# Mutating a nanobody against a HicB family antitoxin

The target is a type II toxin-antitoxin system HicB family antitoxin from Vagococcus fluvialis.

Target sequence: MELVEYVAVFQELNDQFYVFFPDLPGVETFGNSLVASKEEAEKILQDSIIDTSNIPVATNIGRFEELYPKDILSLVQAKI

Starting nanobody, numbered sequentially along the chain: QVQLVESGGGLVQAGGSLRLSCAASGRTISTYLVGWFRQAPGKEREIVGAILPNSGLAYYADSVRGRVTISRDYAQNTVYLQMNSLKPEDTAVYYCAAAEHWVFREIPKPELYDYWGQGTQVTVSS

Modelled complex:
Amino acid sequence: MELVEYVAVFQELNDQFYVFFPDLPGVETFGNSLVASKEEAEKILQDSIIDTSNIPVATNIGRFEELYPKDILSLVQAKI
Amino acid sequence: QVQLVESGGGLVQAGGSLRLSCAASGRTISTYLVGWFRQAPGKEREIVGAILPNSGLAYYADSVRGRVTISRDYAQNTVYLQMNSLKPEDTAVYYCAAAEHWVFREIPKPELYDYWGQGTQVTVSS
């Protein structure tokens, strides 16, 4: 069993949570609550993995804590 | 450079529907964040919603959420604003705008957007 893990960034605007993966351009979603947005992030990450032979490098969360100091960050896993 | 032209405005009775179009020329609209703004008489220009360039996900302002849908048609190089259950307070000039560079939190800010259409009038009668 193999897992990959990427940092998701959560940004709130007017009760919507925008979620994106800095290491995976275009992999993004919304949620109506933090909990819902985490669930959507898991779904979109899993759905984004089509070619397991070319998996993007995952950046350490500490780097993104520096780039997004006002945002909620979470590690999100997907199966490959 | 992209040029934007809104169309589809008009007079409609409360409870009705209207679809606005934002036709783009010069560049492909899908590479931009596209926002819809409106300005009612005596009020500041405010965000209605925006469609993200890559995914096509759309953000909607609270005042219209549930009543509007933003979509795009790549073949026509056009972004649409579908408005349903229209109210007299939706009366305004509606503008589409495009931004090459964006941060999600700044989507409601008019200064984020580099290109603007001339606007189309929507009037909702009671």

Every structure and every effect on binding described here is a computer prediction, not a measurement.

## The binder's loops and the target's strands

Suppose the binder takes leucine 33 to valine in CDR1 and alanine 58 to threonine in CDR2, where Leu33 has no lasting target contact and Ala58 grazes the target's Phe30. Would that be an upgrade for binding?

No, the prediction is more of a wash. Val33 makes no lasting contact either, and Thr58 still only grazes Phe30, though the binder's Leu57 now reaches the target's Tyr18. The starting design remains the template, the best design so far, on which each round builds.

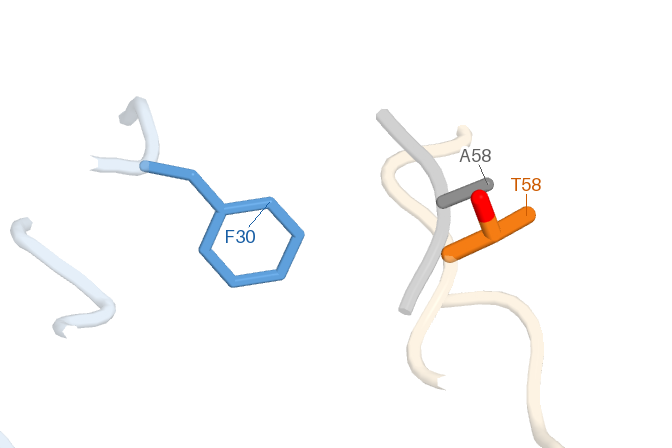
Alanine 58 to threonine beside the target's Phe30, with the old side chain gray, the new one orange and target residues blue. Here and below, any dashes link polar atoms that lie close in one sampled model; the text follows the consensus of the predictions, so the two can differ.

The binder's Leu52 rests on the target's Tyr18, and Phe104 in CDR3 lies against the target's Gln11, Leu13, Tyr18 and Phe30. Does leucine 52 to tyrosine, with phenylalanine 104 to tyrosine, give better affinity than the template has?

No, poorer predicted affinity. The binder can no longer be placed reliably on the target, and this round alone cannot say which mutation is responsible.

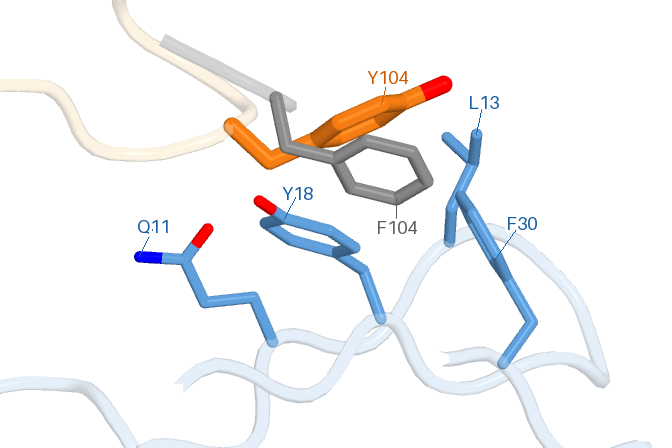
Phenylalanine 104 to tyrosine, with the target's Gln11, Leu13, Tyr18 and Phe30.

Does phenylalanine 104 to tyrosine alone, on that same patch, leave binding better or worse than the template's?

Worse, by prediction, again with no dependable bound arrangement. Tyrosine adds only a hydroxyl, so the patch around the target's Leu13 and Tyr18 may lack room for it or a partner to hydrogen-bond with it.

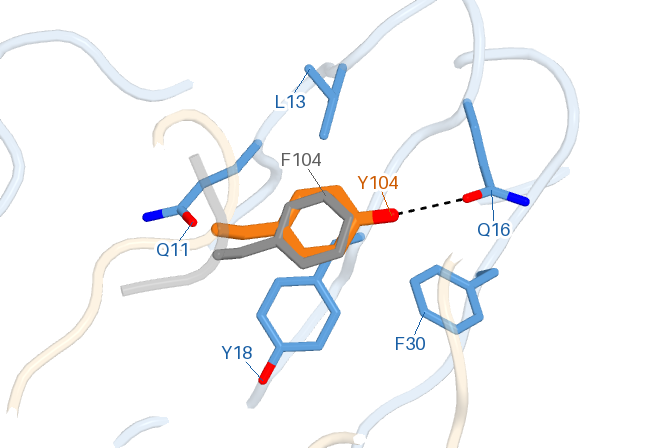
Phenylalanine 104 to tyrosine among the target's Gln11, Leu13, Gln16, Tyr18 and Phe30.

With leucine 52 to arginine, at the CDR2 position resting on the target's Tyr18, is binding tightened or loosened?

Loosened, by the look of the prediction, which is too uncertain to show new contacts. A compact hydrophobic side chain probably suits this aromatic ring better than a long, charged one.

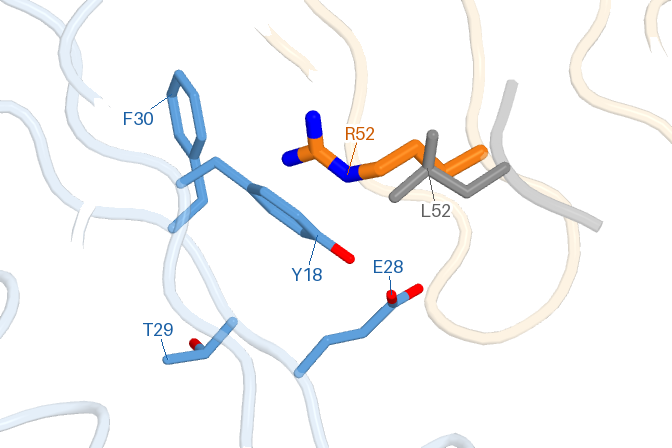
Leucine 52 to arginine near the target's Tyr18, Glu28, Thr29 and Phe30.

Tyr59 in CDR2 leans on the target's Leu13 and Gln16 and hydrogen-bonds to its Asn14. What's the binding verdict on tyrosine 59 to valine?

Unfavorable: weaker predicted binding. No convincing complex emerges. Valine is short and has no hydroxyl, so it likely gives up both the ring's broad contact and the hydrogen bond.

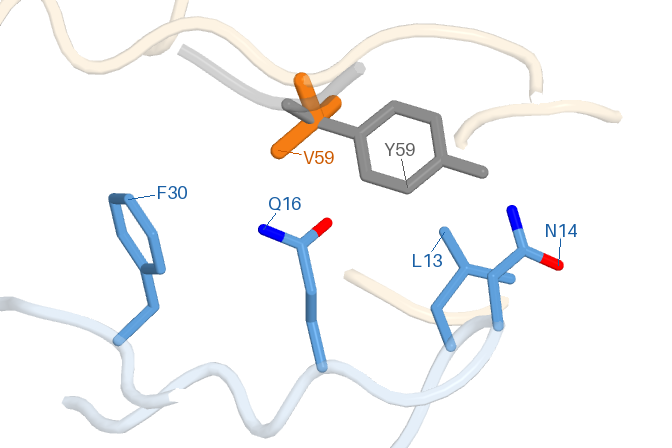
Tyrosine 59 to valine, with the target's Leu13, Asn14, Gln16 and Phe30.

Is alanine 58 to threonine on its own, where the binder brushes the target's Phe30, positive, negative or null for affinity?

Null, most likely, as modelled. Thr58 makes the same glancing contact, which suggests this side chain contributes little. The template is still the starting design.

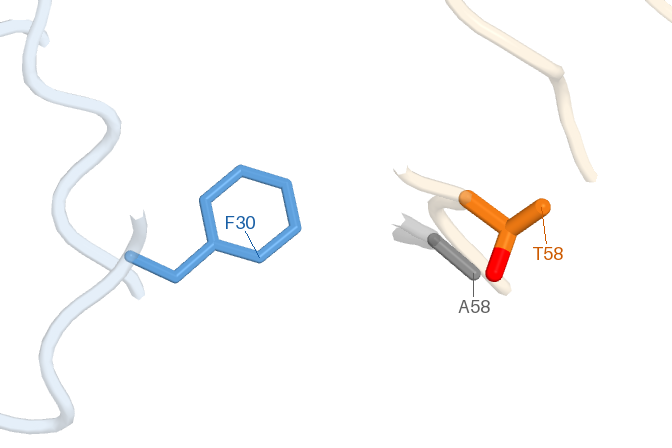
Alanine 58 to threonine next to the target's Phe30.

## The middle of CDR2 and the CDR3 loop

The binder's Leu57 lies along the target's Glu28, Thr29 and Phe30, while Arg105 in CDR3 forms a salt bridge with the target's Asp71. Suppose leucine 57 to serine comes together with arginine 105 to serine. Would that be an upgrade?

No, predicted binding comes out about even. Ser57 touches Thr29 and Phe30, hydrogen-bonding to the first and to the backbone of the second, while Ser105 holds no lasting contact. The binder's Leu52 gains contact with Glu28 through Phe30, and its Ser55 lets go of Glu28. Gains and losses may cancel, and neither mutation is kept.

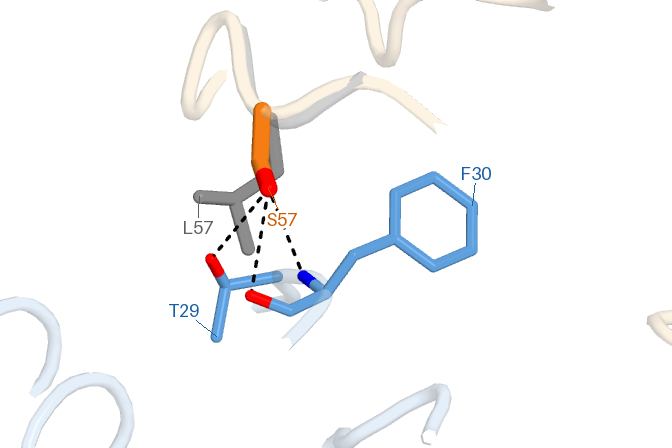
Leucine 57 to serine by the target's Thr29 and Phe30, with the old binder laid onto the new pose.

Does arginine 105 to tyrosine, at the binder position that pairs with the target's Asp71, give better affinity than the template has?

Yes, far better predicted affinity, and this becomes the template. The salt bridge is gone, but Tyr105 settles against the target's Gln11, and the binder's neighbouring Phe104 now reaches the target's Glu12. A ring covering this strand plausibly offers more than a flexible charge pair that competes with water.

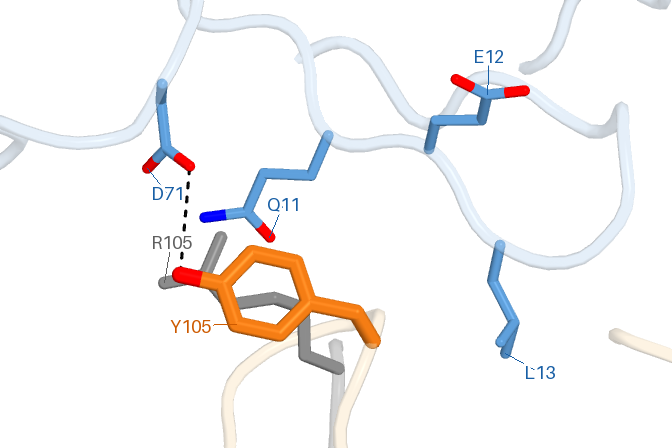
Arginine 105 to tyrosine, with the target's Gln11, Glu12, Leu13 and Asp71.

The binder's Leu57 covers the target's Glu28 through Phe30, and Trp102 in CDR3 presses on the target's Tyr18. Does leucine 57 to tyrosine, with tryptophan 102 to valine, leave binding better or worse?

Far worse, in the prediction, with no trustworthy placement of the binder. Valine may leave Tyr18 uncovered, or tyrosine may crowd the strand beneath position 57; this round cannot separate the two.

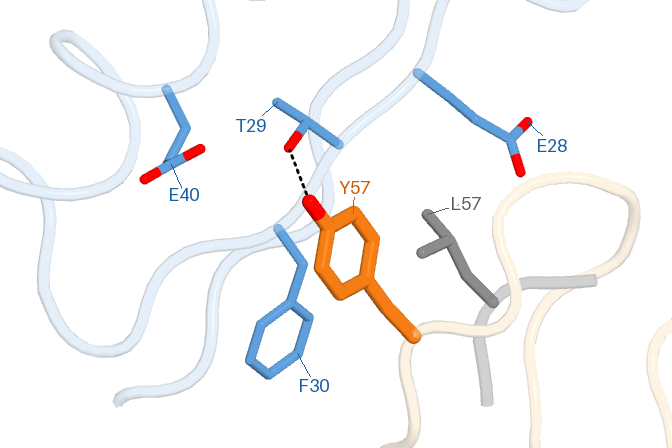
Leucine 57 to tyrosine near the target's Glu28, Thr29, Phe30 and Glu40.

In CDR2, Gly56 has no lasting target contact, while Leu57 sits on that same strand. With glycine 56 to arginine and leucine 57 to isoleucine, is binding tightened or loosened?

Tightened, as computed, and both mutations enter the template. Ile57 keeps the strand contacts and adds the target's Tyr18, whereas Arg56 finds no stable partner. The binder's Tyr60 backbone and Arg65 pick up contacts with the target's Gln16, although packing is lost between its Ser55 and the target's Glu28, and between its Phe104 and the target's Phe30. Isoleucine's branching may fit better, or arginine's charge may suit this acidic target, but neither is tested alone.

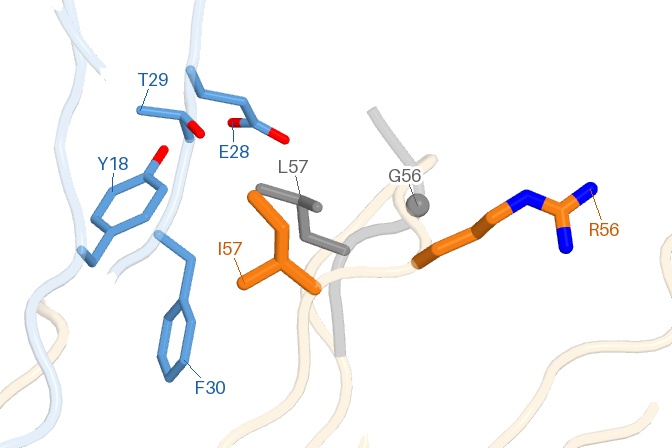
Leucine 57 to isoleucine and glycine 56 to arginine, with the target's Tyr18, Glu28, Thr29 and Phe30.

The binder's Phe104 now touches the target's Gln11, Glu12, Leu13, Gln16 and Tyr18, and its backbone hydrogen-bonds to Gln11, on which the binder's Tyr105 also rests. What's the verdict on phenylalanine 104 to tyrosine with tyrosine 105 to phenylalanine?

Unfavorable: much weaker predicted binding, and no reliable complex to inspect. Tyr104 is the likelier cause, since it hurts on its own in an earlier round, but removing the hydroxyl at 105 could contribute.

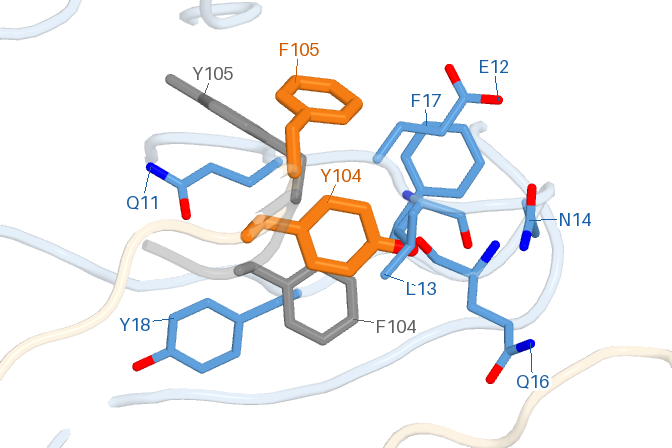
Phenylalanine 104 to tyrosine and tyrosine 105 to phenylalanine, laid onto the earlier design's pose near the target's Gln11, Leu13 and Tyr18.

## Around the target's Asn14 and Glu28

The binder's Tyr59 still meets the target's Leu13 and Gln16 and hydrogen-bonds to Asn14. How does tyrosine 59 to tryptophan rate for affinity: positive, negative or null?

Most likely null, by prediction. Trp59 touches all three and hydrogen-bonds to the backbone of Leu13. Other contacts shift both ways: the binder's Arg65 bonds to the Asn14 backbone, for example, while its Phe104 loses the hydrogen bond to the target's Gln11. The larger ring seems to trade one set of contacts for another.

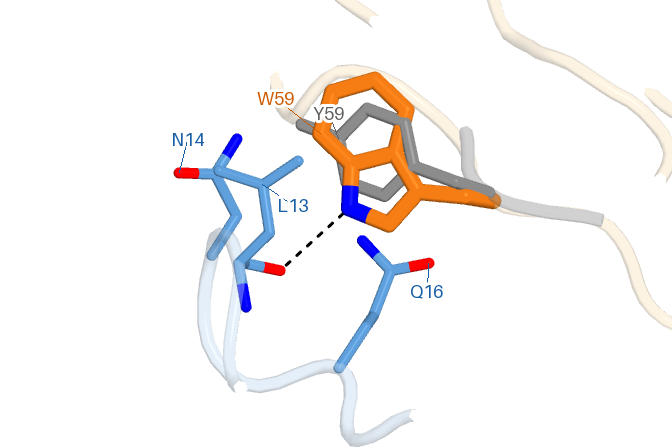
Tyrosine 59 to tryptophan, with the target's Leu13, Asn14 and Gln16.

Suppose tyrosine 59 to tryptophan, beside the target's Asn14, is joined by histidine 101 to arginine, at a CDR3 position without lasting target contact. Would that be an upgrade?

No, modelled binding is a wash, and the template stays. Trp59 repeats its contacts, and Arg101 engages nothing consistently, so extra positive charge here appears to add little.

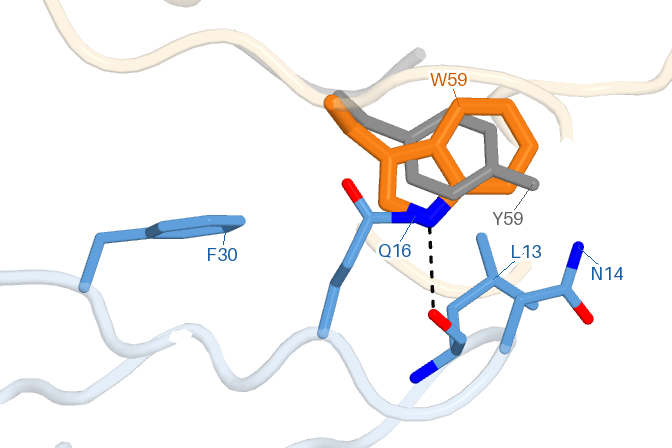
Tyrosine 59 to tryptophan among the target's Leu13, Asn14, Gln16 and Phe30.

Ser55 in CDR2 hydrogen-bonds to the target's Glu28. Does serine 55 to arginine give better affinity than the template has?

Yes, better predicted affinity, and the mutation is carried forward. Arg55 has no persistent contact of its own; instead, the binder's Asn54 now lies against Glu28 and takes over the hydrogen bond. A small loop adjustment or longer-range attraction to the acidic surface may help, but the contacts do not fully explain the gain.

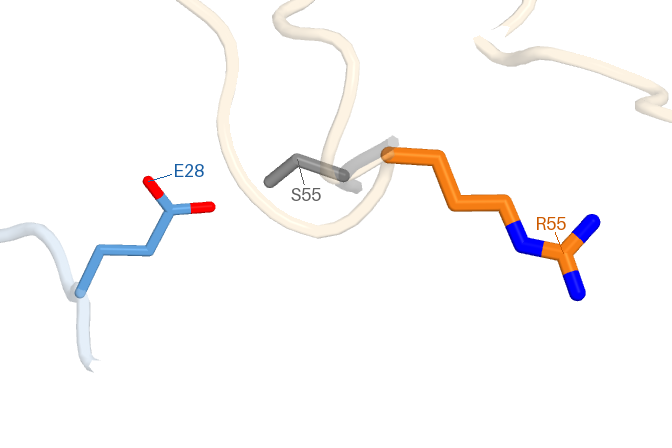
Serine 55 to arginine near the target's Glu28.

## CDR3 and the target's stretch from Gln11 to Tyr18

Glu111 in CDR3 makes no regular contact with the target. Does glutamate 111 to aspartate leave binding better or worse?

Neither; predicted binding looks about equal. Asp111 likewise has no partner on the target, and shortening it while keeping the charge probably changes little at the interface.

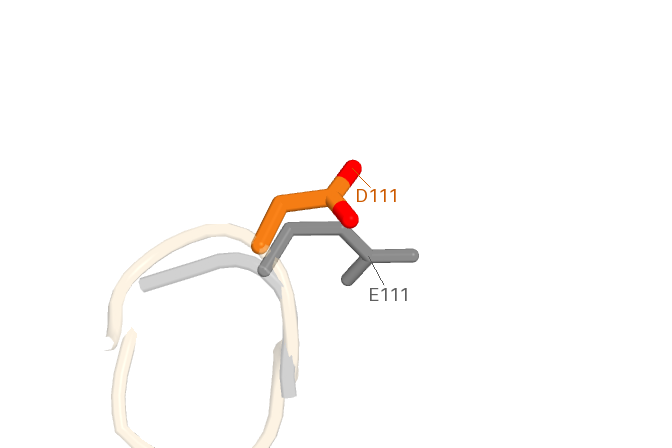
Glutamate 111 to aspartate, with no target residue close enough to be drawn.

The binder's Phe104 nestles among the target's Gln11, Glu12, Leu13, Gln16, Tyr18 and Phe30, with its backbone bonded to Gln11. With phenylalanine 104 to asparagine, is binding tightened or loosened?

Greatly loosened, according to the prediction, and the binder's position becomes uncertain. A small polar amide presumably cannot fill the ring's space. Together with the tyrosine result, this points to a site that is selective about both size and polarity.

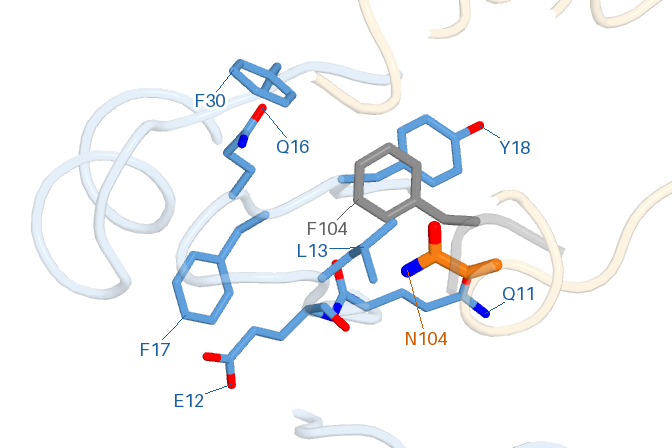
Phenylalanine 104 to asparagine, laid onto the earlier design's pose near the target's Gln11, Leu13, Tyr18 and Phe30.

In this template, the binder's Tyr105 lies against the target's Gln11 and Lys70. What's the binding verdict on tyrosine 105 to serine?

Unfavorable: weaker binding is expected. Ser105 only skims the target's Glu12 and Leu13, and the binder's Phe104 loses touch with the target's Gln16. Serine retains a hydroxyl, so the ring's surface and reach are probably what matter.

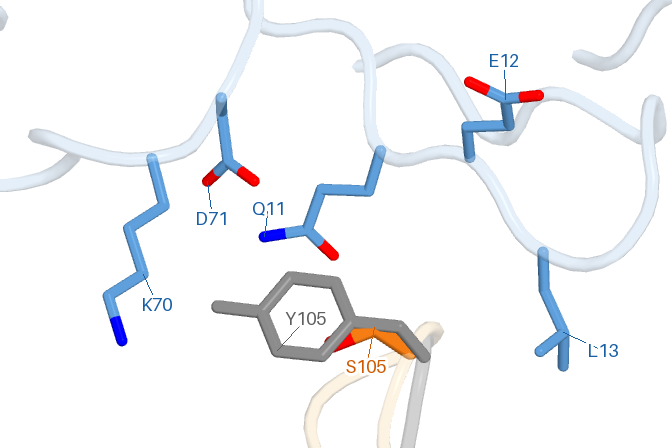
Tyrosine 105 to serine, with the target's Gln11, Glu12, Leu13, Lys70 and Asp71.

With Arg55 in the template, the binder's Tyr59 still contacts the target's Leu13, Asn14 and Gln16, and its own His101 remains unengaged. Is tyrosine 59 to tryptophan, with histidine 101 to arginine, positive, negative or null here?

Null, most likely, for computed affinity. Trp59 again touches those residues and bonds to the Leu13 backbone, while Arg101 finds no partner. The binder's Arg65 and Tyr105 gain hydrogen bonds to the target's Asn14 backbone and Asp71, respectively, perhaps offset as Phe104 in CDR3 loses its bond to the target's Gln11 and its contact with Gln16.

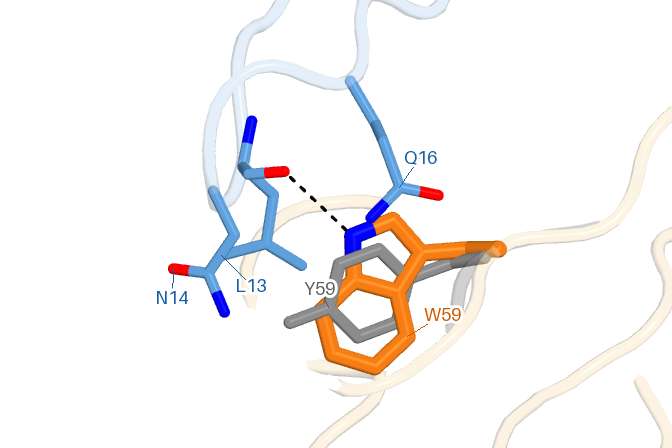
Tyrosine 59 to tryptophan beside the target's Leu13, Asn14 and Gln16.

Suppose the same template takes only tyrosine 59 to tryptophan, replacing the ring that meets the target's Leu13, Asn14 and Gln16. Would that be an upgrade?

No, predicted binding is much the same, so Tyr59 stays. Trp59 makes the contacts it does in the previous round, and the same hydrogen bonds come and go nearby. Either ring seems able to serve this position.

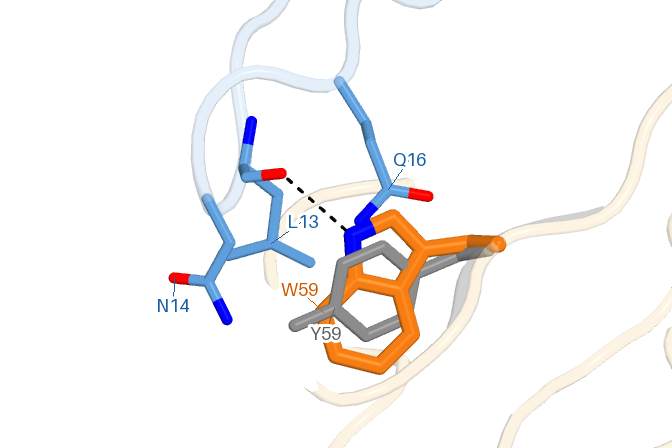
Tyrosine 59 to tryptophan, shown with the target's Leu13, Asn14 and Gln16.

## The whole interface

The best design carries serine 55 to arginine, glycine 56 to arginine, leucine 57 to isoleucine and arginine 105 to tyrosine. It is predicted to bind far better than the starting nanobody, and its interface is modelled with confidence.

Final sequence: QVQLVESGGGLVQAGGSLRLSCAASGRTISTYLVGWFRQAPGKEREIVGAILPNRRIAYYADSVRGRVTISRDYAQNTVYLQMNSLKPEDTAVYYCAAAEHWVFYEIPKPELYDYWGQGTQVTVSS

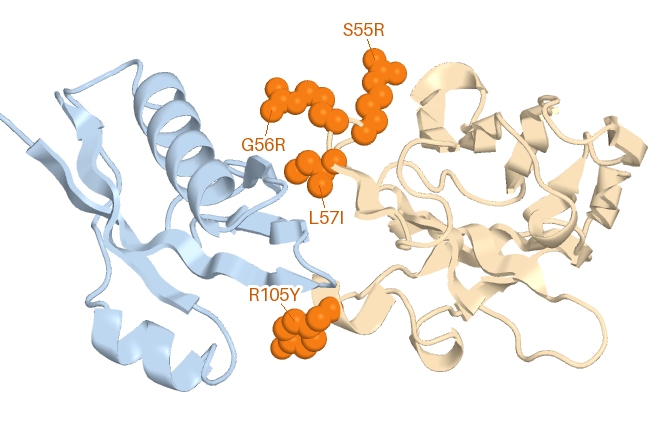
The final complex, with the target pale blue, the binder pale orange and side chains that differ from the start as orange spheres.

What does this target want from a binder?

The predictions favor aromatic and hydrophobic cover for the target's Leu13, Tyr18 and Phe30, bordered by hydrogen bonds. On the binder, that means phenylalanine at 104, tyrosine at 105 against the target's Gln11, and a large ring with a hydrogen-bond donor, tyrosine or tryptophan, at 59. The binder's Leu52 and Trp102 cover Tyr18, though Trp102 is never changed alone.

In CDR2, the predictions favor Ile57 together with Arg56, and Arg55 with Asn54 bonding to the target's Glu28. The mutations tried at binder positions 33, 58, 101 and 111 make little difference.

They disfavor tyrosine or asparagine at 104, arginine at 52, valine at 59, serine in place of Tyr105, and the pairing of Tyr57 with Val102. Overall, they reward well-fitted rings and nonpolar side chains more consistently than an extra hydrogen bond or salt bridge.